# Tuning an antibody against thioredoxin, one swap at a time

The target is a bacterial thioredoxin: MSQVASVGEGNFETEVVQASEVVVVDFWAEWCSPCKMLSPVLDKVASRYEGKLKVVKCNIDENNDIAAKYAIYSIPNLVFFRDGQVVNQAVGYMGEAQLAAKVDEVLES

The starting antibody Fv, numbered sequentially along its heavy and light chains, is: VH: EVQLQQSGAELVKPGASVKISCKASGYTFTKYFMNWVKQSRGKSLEWIGYIYPDIGKTNYNQRFKGKATLTVDKSSSTAYIQLNSLTSEDSAVYYCARNDRRLFGAFGYWGQGTSVTVSS VL: DIVMTQTTSSLSASLGDRVTISCRASQDISGYLNWYQQKPDGTVKLLLYYASHLESGVPSRFSGSGSGTDYSLTISNLEPEDIATYYCQQSRRLPFTFGGGTKLEIK

Co-folded model of the target and the binder:
């Protein structure tokens, strides 16, 4: 069972833009095999960084306008938000160590 | 049917500017990234940048910042590239190409190319 | 930038042959590797995306394989219309980058 909550048109503003933590949004779709491989990695990262990083996911087929707003050209696409602003982005699958290093980089900056 | 129709060949003098058009049809223009690609004679393809027409968001290959400016006209479903301060190094064929999220960012449709020749 | 390398710039083969074109990335691109065909008249067409997915309308004699940094395009049963230059391209990271191309000629 995934620990990562879904966001979309109804709650993206409150859960991502207005969040006090750094938020990483996983932009994904059902047809995307590497997105499915990334899901358990994100579950681990969510647990590891509880209290420091908020991890959510956004289905691009269900939320085309949000995907367009953030210029999602390919998936999986991890977009990092701080104080409602995009501060980092990464495209493609990565393992837990790689993702943790990316998260540490964003949290330190 | 998706089509990308580019404007015709350009013969220009050094120091001038040129603007190439790419008219899109057969799909919702604002929902896909439009990319521009340069090919110098006998050489590989270089990605110049993209524009996302809905919001005008651009991203440029660093090598082309200051050289290229990407714009769109949403009402005519047309993308443009303007090339400034032309030199012989800018002589090339320029392509527009649409990428697609469902193709994992691959460029599924290409324009026919526009030849730019900068006379020395 | 991720450098894409096609070490073979030109390849001659006979009709009916099986040919393989190689492409290497300077870092892991996790399968975000696409193949394009450029005909002599300059027309560019997507053949394969995400390493091994065949684009609609492309003959099944074209196939792709690879992972990590090493990828290949295979053309089985070479036909005259396959005379073209083949480019690999990564779409994992900006800037998008292309290989140097492999020109395929018929003996």
């Amino acid at each position: 069972m995934s620990q990562v909550a879904s966001v979309g048109e109804g709650n993206f503003e409150t859960e991502v833009v207005q969040a006090s933590e750094v938020v990483v949004v996983d932009f994904w779709a059902e047809w995307c095999s590497p997105c499915k491989m990334l899901s358990p990695v994100l579950d681990k990262v969510a647990s590891r960084y509880e209290g420091k990083l908020k991890v959510v996911k956004c289905n691009i087929d269900e939320n085309n306008d949000i995907a367009a707003k953030y210029a999602i050209y390919s998936i999986p696409n991890l977009v990092f938000f701080r104080d409602g602003q995009v501060v980092n982005q990464a495209v493609g699958y990565m393992g837990e160590a790689q993702l943790a290093a990316k998260v540490d980089e964003v949290l330190e900056s | 049917e998706v089509q990308l129709q580019q404007s015709g060949a350009e013969l220009v003098k050094p120091g001038a500017s040129v603007k190439i058009s790419c008219k899109a049809s057969g799909y919702t223009f604002t929902k896909y990234f439009m990319n521009w690609v340069k090919q110098s004679r006998g050489k590989s393809l270089e990605w110049i940048g993209y524009i996302y027409p809905d919001i005008g968001k651009t991203n440029y290959n660093q090598r082309f910042k200051g050289k290229a400016t990407l714009t769109v006209d949403k009402s005519s479903s047309t993308a443009y590239i303007q090339l400034n301060s032309l030199t012989s190094e800018d002589s090339a064929v320029y392509y527009c190409a649409r990428n697609d999220r469902r193709l994992f960012g691959a460029f599924g449709y290409w324009g026919q190319g526009t030849s730019v020749t900068v006379s020395s | 930038d991720i450098v894409m390398t096609q070490t073979t710039s030109s390849l001659s083969a006979s009709l009916g042959d099986r040919v393989t074109i190689s492409c290497r990335a300077s870092q892991d691109i996790s399968g975000y590797l696409n193949w394009y065909q450029q005909k002599p008249d300059g027309t560019v067409k997507l053949l394969l995306y995400y390493a091994s997915h065949l684009e609609s309308g492309v003959p099944s004699r074209f196939s792709g394989s690879g992972s990590g940094t090493d990828y290949s395009l295979t053309i089985s049963n070479l036909e005259p219309e396959d005379i073209a230059t083949y480019y690999c391209q990564q779409s994992r990271r900006l800037p998008f980058t292309f290989g140097g191309g492999t020109k395929l000629e018929i003996k």

All structures and outcomes here are computed, with each effect judged from a predicted interface and none measured.

## 1. What does light S30N do in CDR-L1?

Light S30N makes the antibody more likely to bind, by the model. The serine has no consistent partner on the target, whereas asparagine forms a hydrogen bond with the backbone of target Y93. Its amide extends farther than a serine hydroxyl, which is probably enough to close the gap. This mutant becomes the baseline, the design on which further swaps are made.

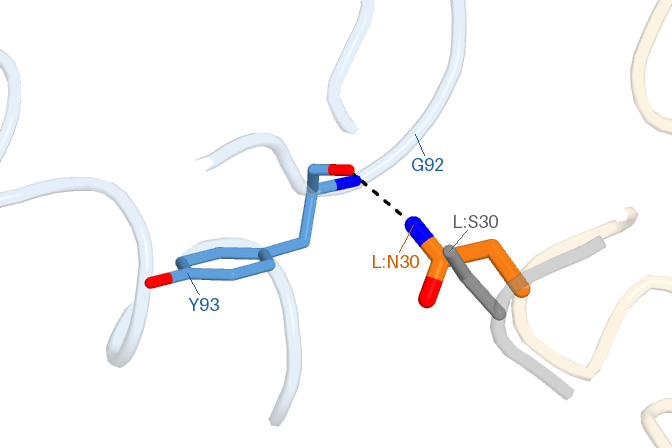
Light S30N near target G92 and Y93, with the old side chain in gray, the new one in orange and target residues in blue. Dashes in these pictures mark polar contacts in a single prediction; the text goes by what most predictions agree on, which may be fewer bonds.

## 2. How does heavy R102K affect CDR-H3?

Heavy R102K leaves the predicted chance of binding about where it was. Arginine lies against target W31 and forms a salt bridge with target D61. Lysine keeps the positive charge and the tryptophan contact but loses the bridge, which suggests that this ion pair contributes little. The baseline keeps its arginine.

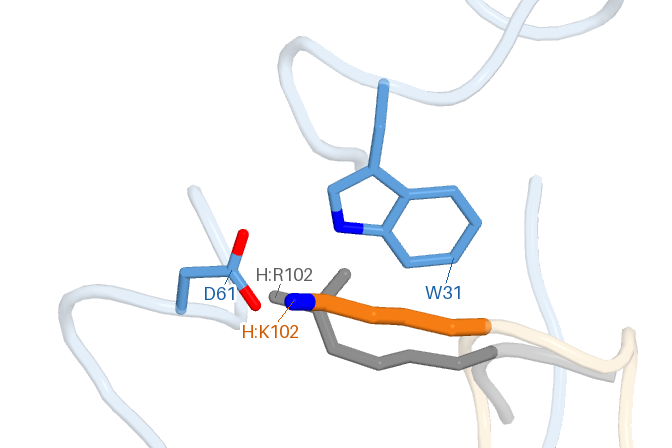
Heavy R102K beside target W31 and D61.

## 3. What comes of light L94Y in CDR-L3?

The model finds light L94Y far less likely to bind. Both leucine and tyrosine rest against target Y73, so the contacts alone do not explain the drop. A long, rigid ring may fit this spot less comfortably than a compact, branched side chain. Leucine stays.

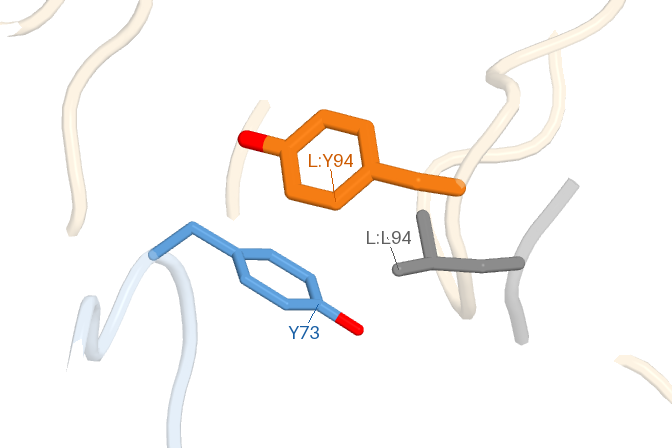
Light L94Y next to target Y73.

## 4. What happens when heavy G105N adds a side chain?

With heavy G105N, predicted binding becomes much less likely. This CDR-H3 glycine only grazes target Y73 and S74, and the mutant cannot be placed reliably on the target, so its contacts are unknown. Glycine takes up minimal room and allows backbone angles that other residues resist, and either property could matter here. The swap is dropped.

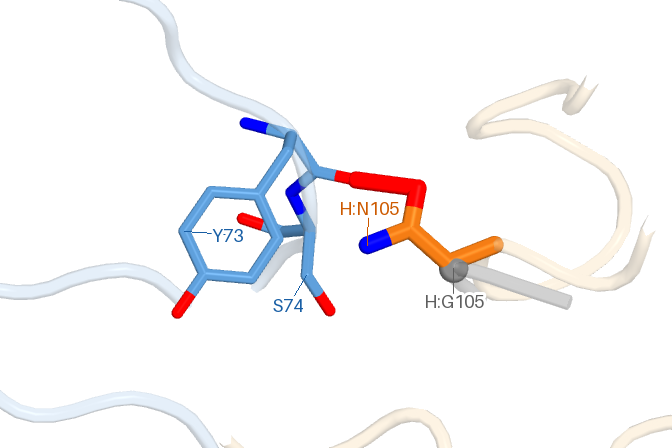
Heavy G105N with target Y73 and S74.

## 5. How does the larger ring of light F96W fare?

Light F96W is far less likely to bind, according to the model. The phenylalanine in CDR-L3 sits against target Y73, while the tryptophan mutant yields no dependable arrangement of the complex. One plausible reading is that a double ring is too bulky for the space beside that tyrosine. The baseline is unchanged.

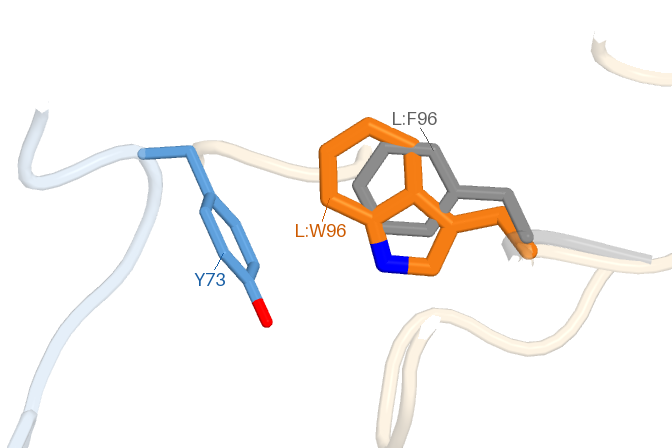
Light F96W near target Y73, with the mutant overlaid on the baseline's pose.

## 6. What does an aromatic ring do in heavy G105Y?

Heavy G105Y sharply lowers the modelled likelihood of binding. Glycine's faint contact with target Y73 and S74 gives way to a complex too uncertain to interpret. A small amide and a large ring now give the same result, pointing to a need for glycine's size or flexibility. Glycine is retained.

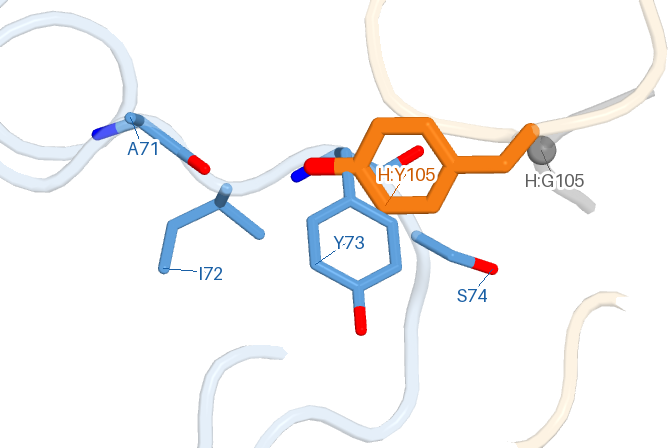
Heavy G105Y overlaid on the baseline's pose, alongside target A71, I72, Y73 and S74.

## 7. What does heavy N99W change in CDR-H3?

The heavy N99W mutant is less likely to bind, by the model. Asparagine hardly reaches target Y73, whereas tryptophan presses against target I72 and Y73 and hydrogen bonds to the latter's backbone. The backbones of heavy G105 and light S91 also gain bonds to target Y73 and S74, respectively.

However, heavy R101 loses its hydrogen bond to the backbone of target I72. The big ring may unsettle its neighbors at a cost that outweighs the added contacts. It is not carried forward.

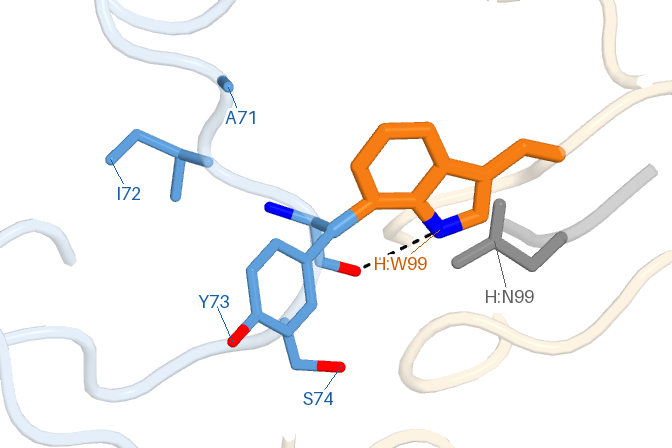
Heavy N99W among target A71, I72, Y73 and S74.

## 8. How does the smaller side chain of light F96V fare?

Light F96V is about as likely to bind as the baseline in the prediction. Valine gives up phenylalanine's contact with target Y73 and finds no lasting replacement. Taken with the tryptophan mutant, this suggests that the position tolerates lost bulk much better than added bulk. Phenylalanine remains.

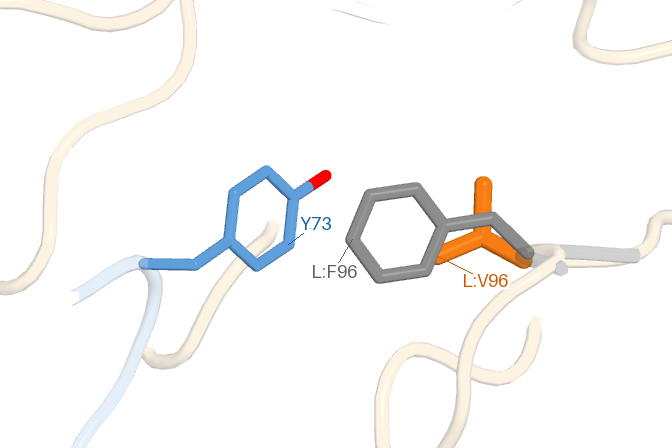
Light F96V beside target Y73.

## 9. What follows from light R92K in CDR-L3?

The model sees little difference with light R92K. Arginine hydrogen bonds to the backbone at target V91 and Y93. Lysine keeps the first bond and loses the second, while its own backbone bonds to target Y73. The exchange appears roughly even, and the baseline keeps arginine.

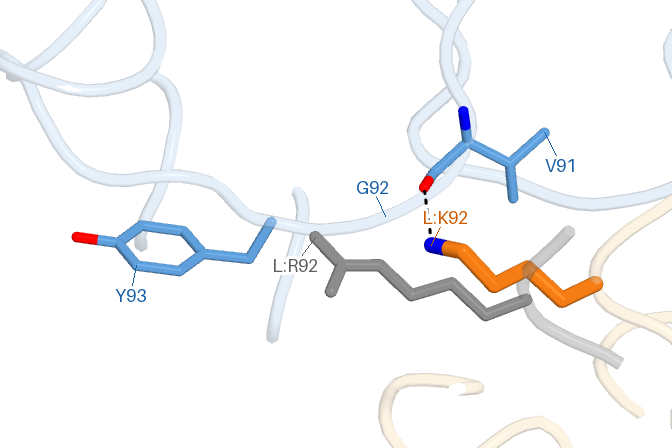
Light R92K with target V91, G92 and Y93.

## 10. What happens when heavy F104Q trades a ring for an amide?

Heavy F104Q raises the predicted likelihood of binding. In CDR-H3, phenylalanine covers target W31, C32 and P34, and its backbone bonds to target S74. Glutamine instead settles against target I75 and hydrogen bonds to that residue's backbone. Next door, heavy G105 gains a backbone-to-backbone bond with target Y73.

Exposed backbone offers polar partners that a phenyl ring cannot satisfy, which may explain why an amide suits this loop of the target. The swap joins light S30N in the baseline.

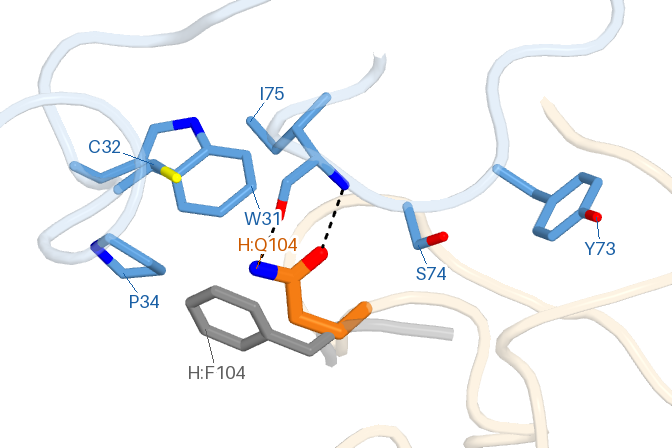
Heavy F104Q with target W31, C32, P34, Y73, S74 and I75.

## 11. How does light Y50H affect CDR-L2?

Binding is less likely with light Y50H, by the model. Tyrosine leans on target P34, but histidine makes no stable contact. Aromatic faces often pair well with proline rings, and the smaller, more polar histidine seems unable to supply the same surface. Tyrosine stays.

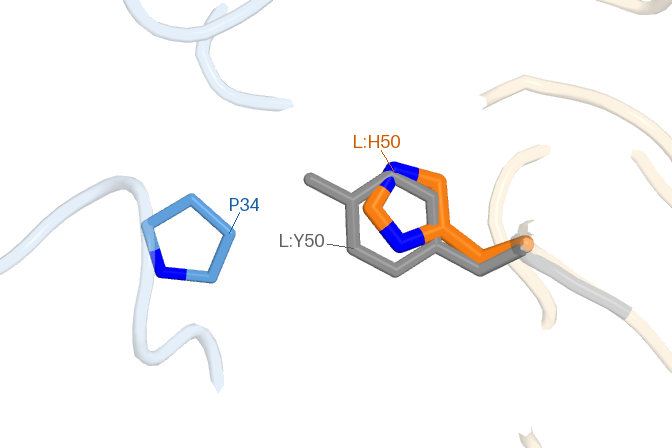
Light Y50H next to target P34.

## 12. What happens when heavy R102Y removes a charge?

Heavy R102Y comes out far less likely to bind in the model. Arginine touches target W31 and pairs with target D61, but the tyrosine mutant has no trustworthy placement to compare. Since lysine loses the salt bridge with little effect, that loss is unlikely to be the whole cause. Positive charge, flexibility or both may be what matters, and arginine is kept.

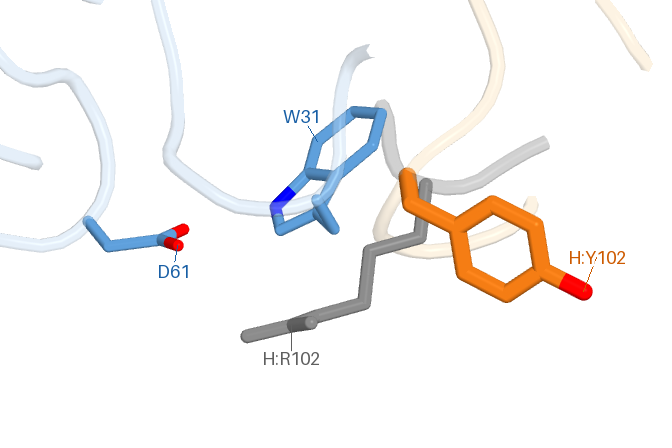
Heavy R102Y overlaid on the baseline's pose, near target W31 and D61.

## 13. What does heavy R101W do in CDR-H3?

By the model, heavy R101W is more likely to bind. Arginine contacts target I60, I72 and Y73, with hydrogen bonds to target N64 and the I72 backbone. Tryptophan keeps all of this except the N64 bond, and also lies against target W31, N64 and A67. Its indole offers a broad surface along with a hydrogen bond donor, a combination that seems to suit this partly hydrophobic patch.

CDR-H2 adjusts too. Heavy D54 meets target D65, heavy I55 meets target D65 and A68, and heavy Y52 loses a hydrogen bond to target N64. This mutant is the new baseline.

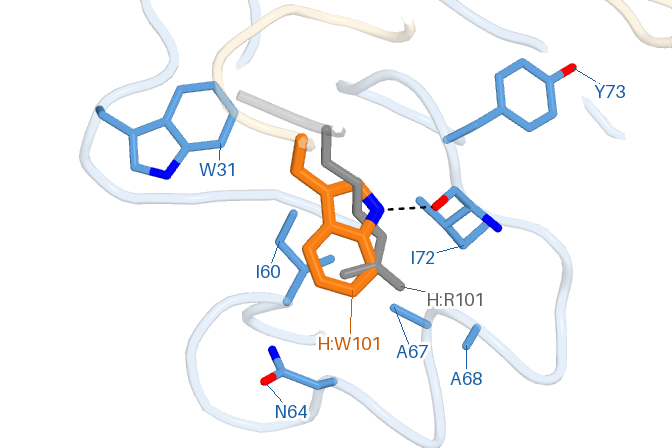
Heavy R101W among target W31, I60, N64, A67, A68, I72 and Y73.

## 14. What comes of removing a hydroxyl with heavy Y52F?

Heavy Y52F hardly shifts the computed chance of binding. The CDR-H2 tyrosine touches target D65 and A68, and phenylalanine retains only the alanine contact. The hydroxyl therefore appears to add little against this target helix. The baseline keeps tyrosine.

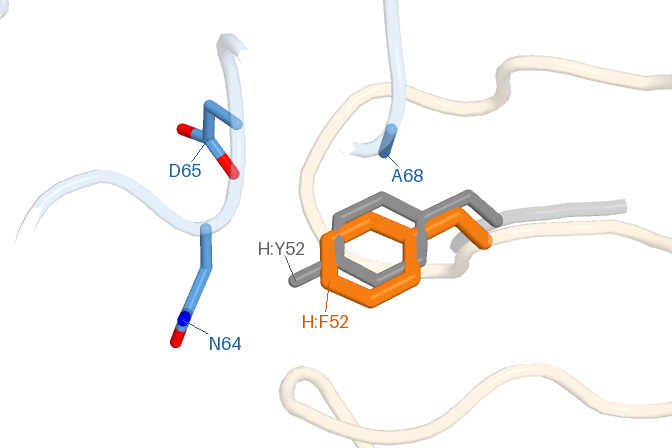
Heavy Y52F beside target N64, D65 and A68.

## 15. How does a nonpolar side chain fare in heavy N99L?

The model rates heavy N99L more likely to bind. Where asparagine only brushes target Y73, leucine makes a proper contact with it. Leucine is close to asparagine in shape but hydrophobic, so it plausibly complements the ring without the disturbance seen with tryptophan. The swap enters the baseline.

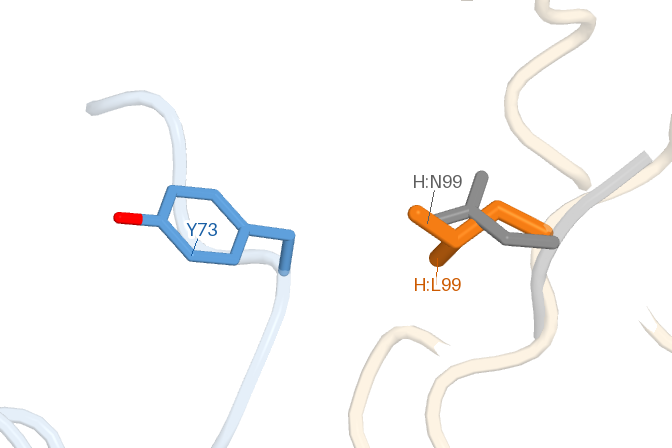
Heavy N99L next to target Y73.

## 16. What does heavy W101L change?

Heavy W101L makes predicted binding less likely. Leucine still touches target I60 and Y73 and adds S74, but gives up target W31, N64 and A67, along with the bond to the I72 backbone. Elsewhere, heavy I55 loses target D65, A68 and K69, while heavy K31 gains a salt bridge with target D65.

Hydrophobicity alone seems insufficient, as leucine has neither the reach nor the side-chain donor that arginine and tryptophan share. Tryptophan remains.

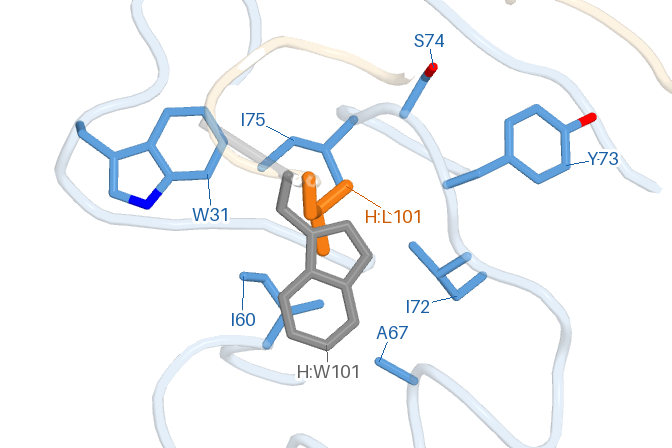
Heavy W101L with target W31, I60, A67, I72, Y73, S74 and I75.

## 17. What happens when heavy Q104F restores the starting residue?

Reverting with heavy Q104F leaves the antibody less likely to bind, by the model. Phenylalanine regains target W31 and P34, and its backbone still bonds to target S74, but both the contact and the hydrogen bond with target I75 disappear. So do the backbone bonds from heavy G105 to target Y73 and from light S91 to target S74, although heavy F33 picks up target I72.

This supports the idea that the polar network is worth more than the ring's contacts. Glutamine stays.

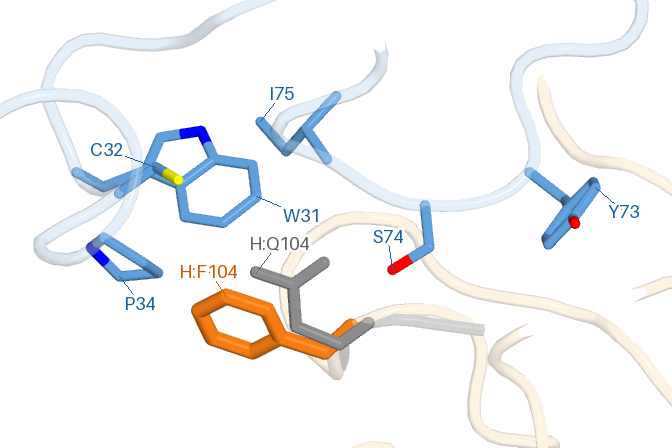
Heavy Q104F with target W31, C32, P34, Y73, S74 and I75.

## 18. How does light R92Y affect CDR-L3?

With light R92Y, the modelled likelihood of binding is essentially unchanged. Like arginine, tyrosine lies against target V91 and uses its backbone to bond with target Y73. The hydrogen bond to the target V91 backbone is lost, while heavy K31 gains one to target N64. Lysine is tolerated here too, perhaps because the bond to target Y73 needs no particular side chain. Arginine is retained.

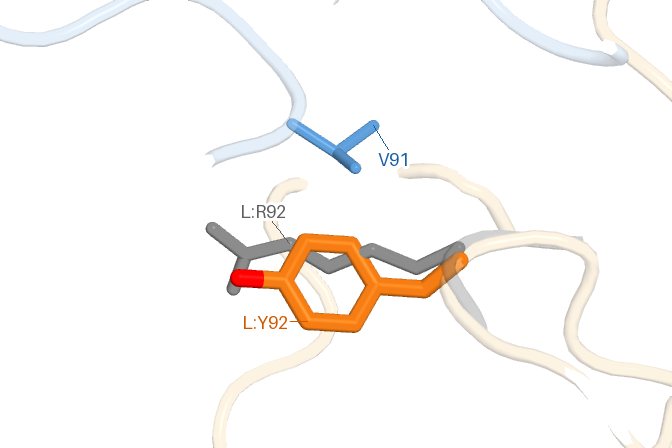
Light R92Y beside target V91.

## What does this thioredoxin want from a binder?

The best design combines light S30N with heavy N99L/R101W/F104Q. By the model, it is far more likely to bind than the starting antibody, and its interface is predicted with confidence.

Its sequence is: VH: EVQLQQSGAELVKPGASVKISCKASGYTFTKYFMNWVKQSRGKSLEWIGYIYPDIGKTNYNQRFKGKATLTVDKSSSTAYIQLNSLTSEDSAVYYCARLDWRLQGAFGYWGQGTSVTVSS VL: DIVMTQTTSSLSASLGDRVTISCRASQDINGYLNWYQQKPDGTVKLLLYYASHLESGVPSRFSGSGSGTDYSLTISNLEPEDIATYYCQQSRRLPFTFGGGTKLEIK

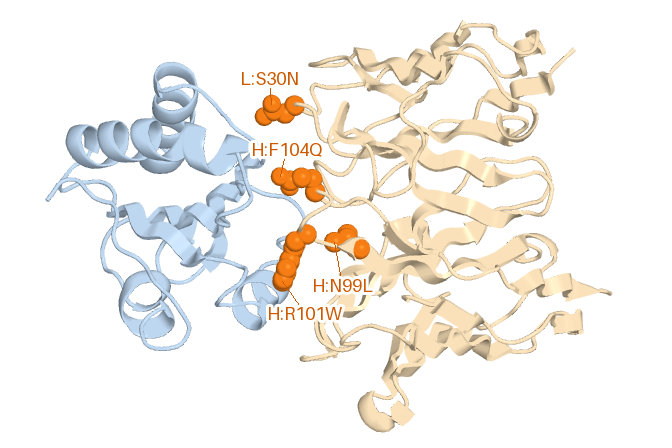
The whole final complex, with the target in pale blue, the antibody in pale orange and the side chains of light S30N and heavy N99L/R101W/F104Q as orange spheres.

The predictions favor hydrogen bonds to the target's exposed backbone. Glutamine at heavy 104 and tyrosine at light 32 both reach target I75, and asparagine at light 30 reaches target Y93. At heavy 101 they favor a broad ring with a donor, as tryptophan bonds to target I72 while covering the patch around target W31, I60 and A67.

Around target Y73, fit appears to matter more than size. The model prefers leucine at heavy 99 and light 94 and glycine at heavy 105, and accepts phenylalanine or valine at light 96. It disfavors tryptophan at heavy 99 or light 96, tyrosine at light 94, and both replacements tried for the glycine.

Elsewhere, the predictions favor tyrosine over histidine at light 50, against target P34, and a flexible, positive side chain over tyrosine at heavy 102, beside target W31. Heavy 52 and light 92 look more forgiving, with phenylalanine tolerated at the former and lysine or tyrosine at the latter.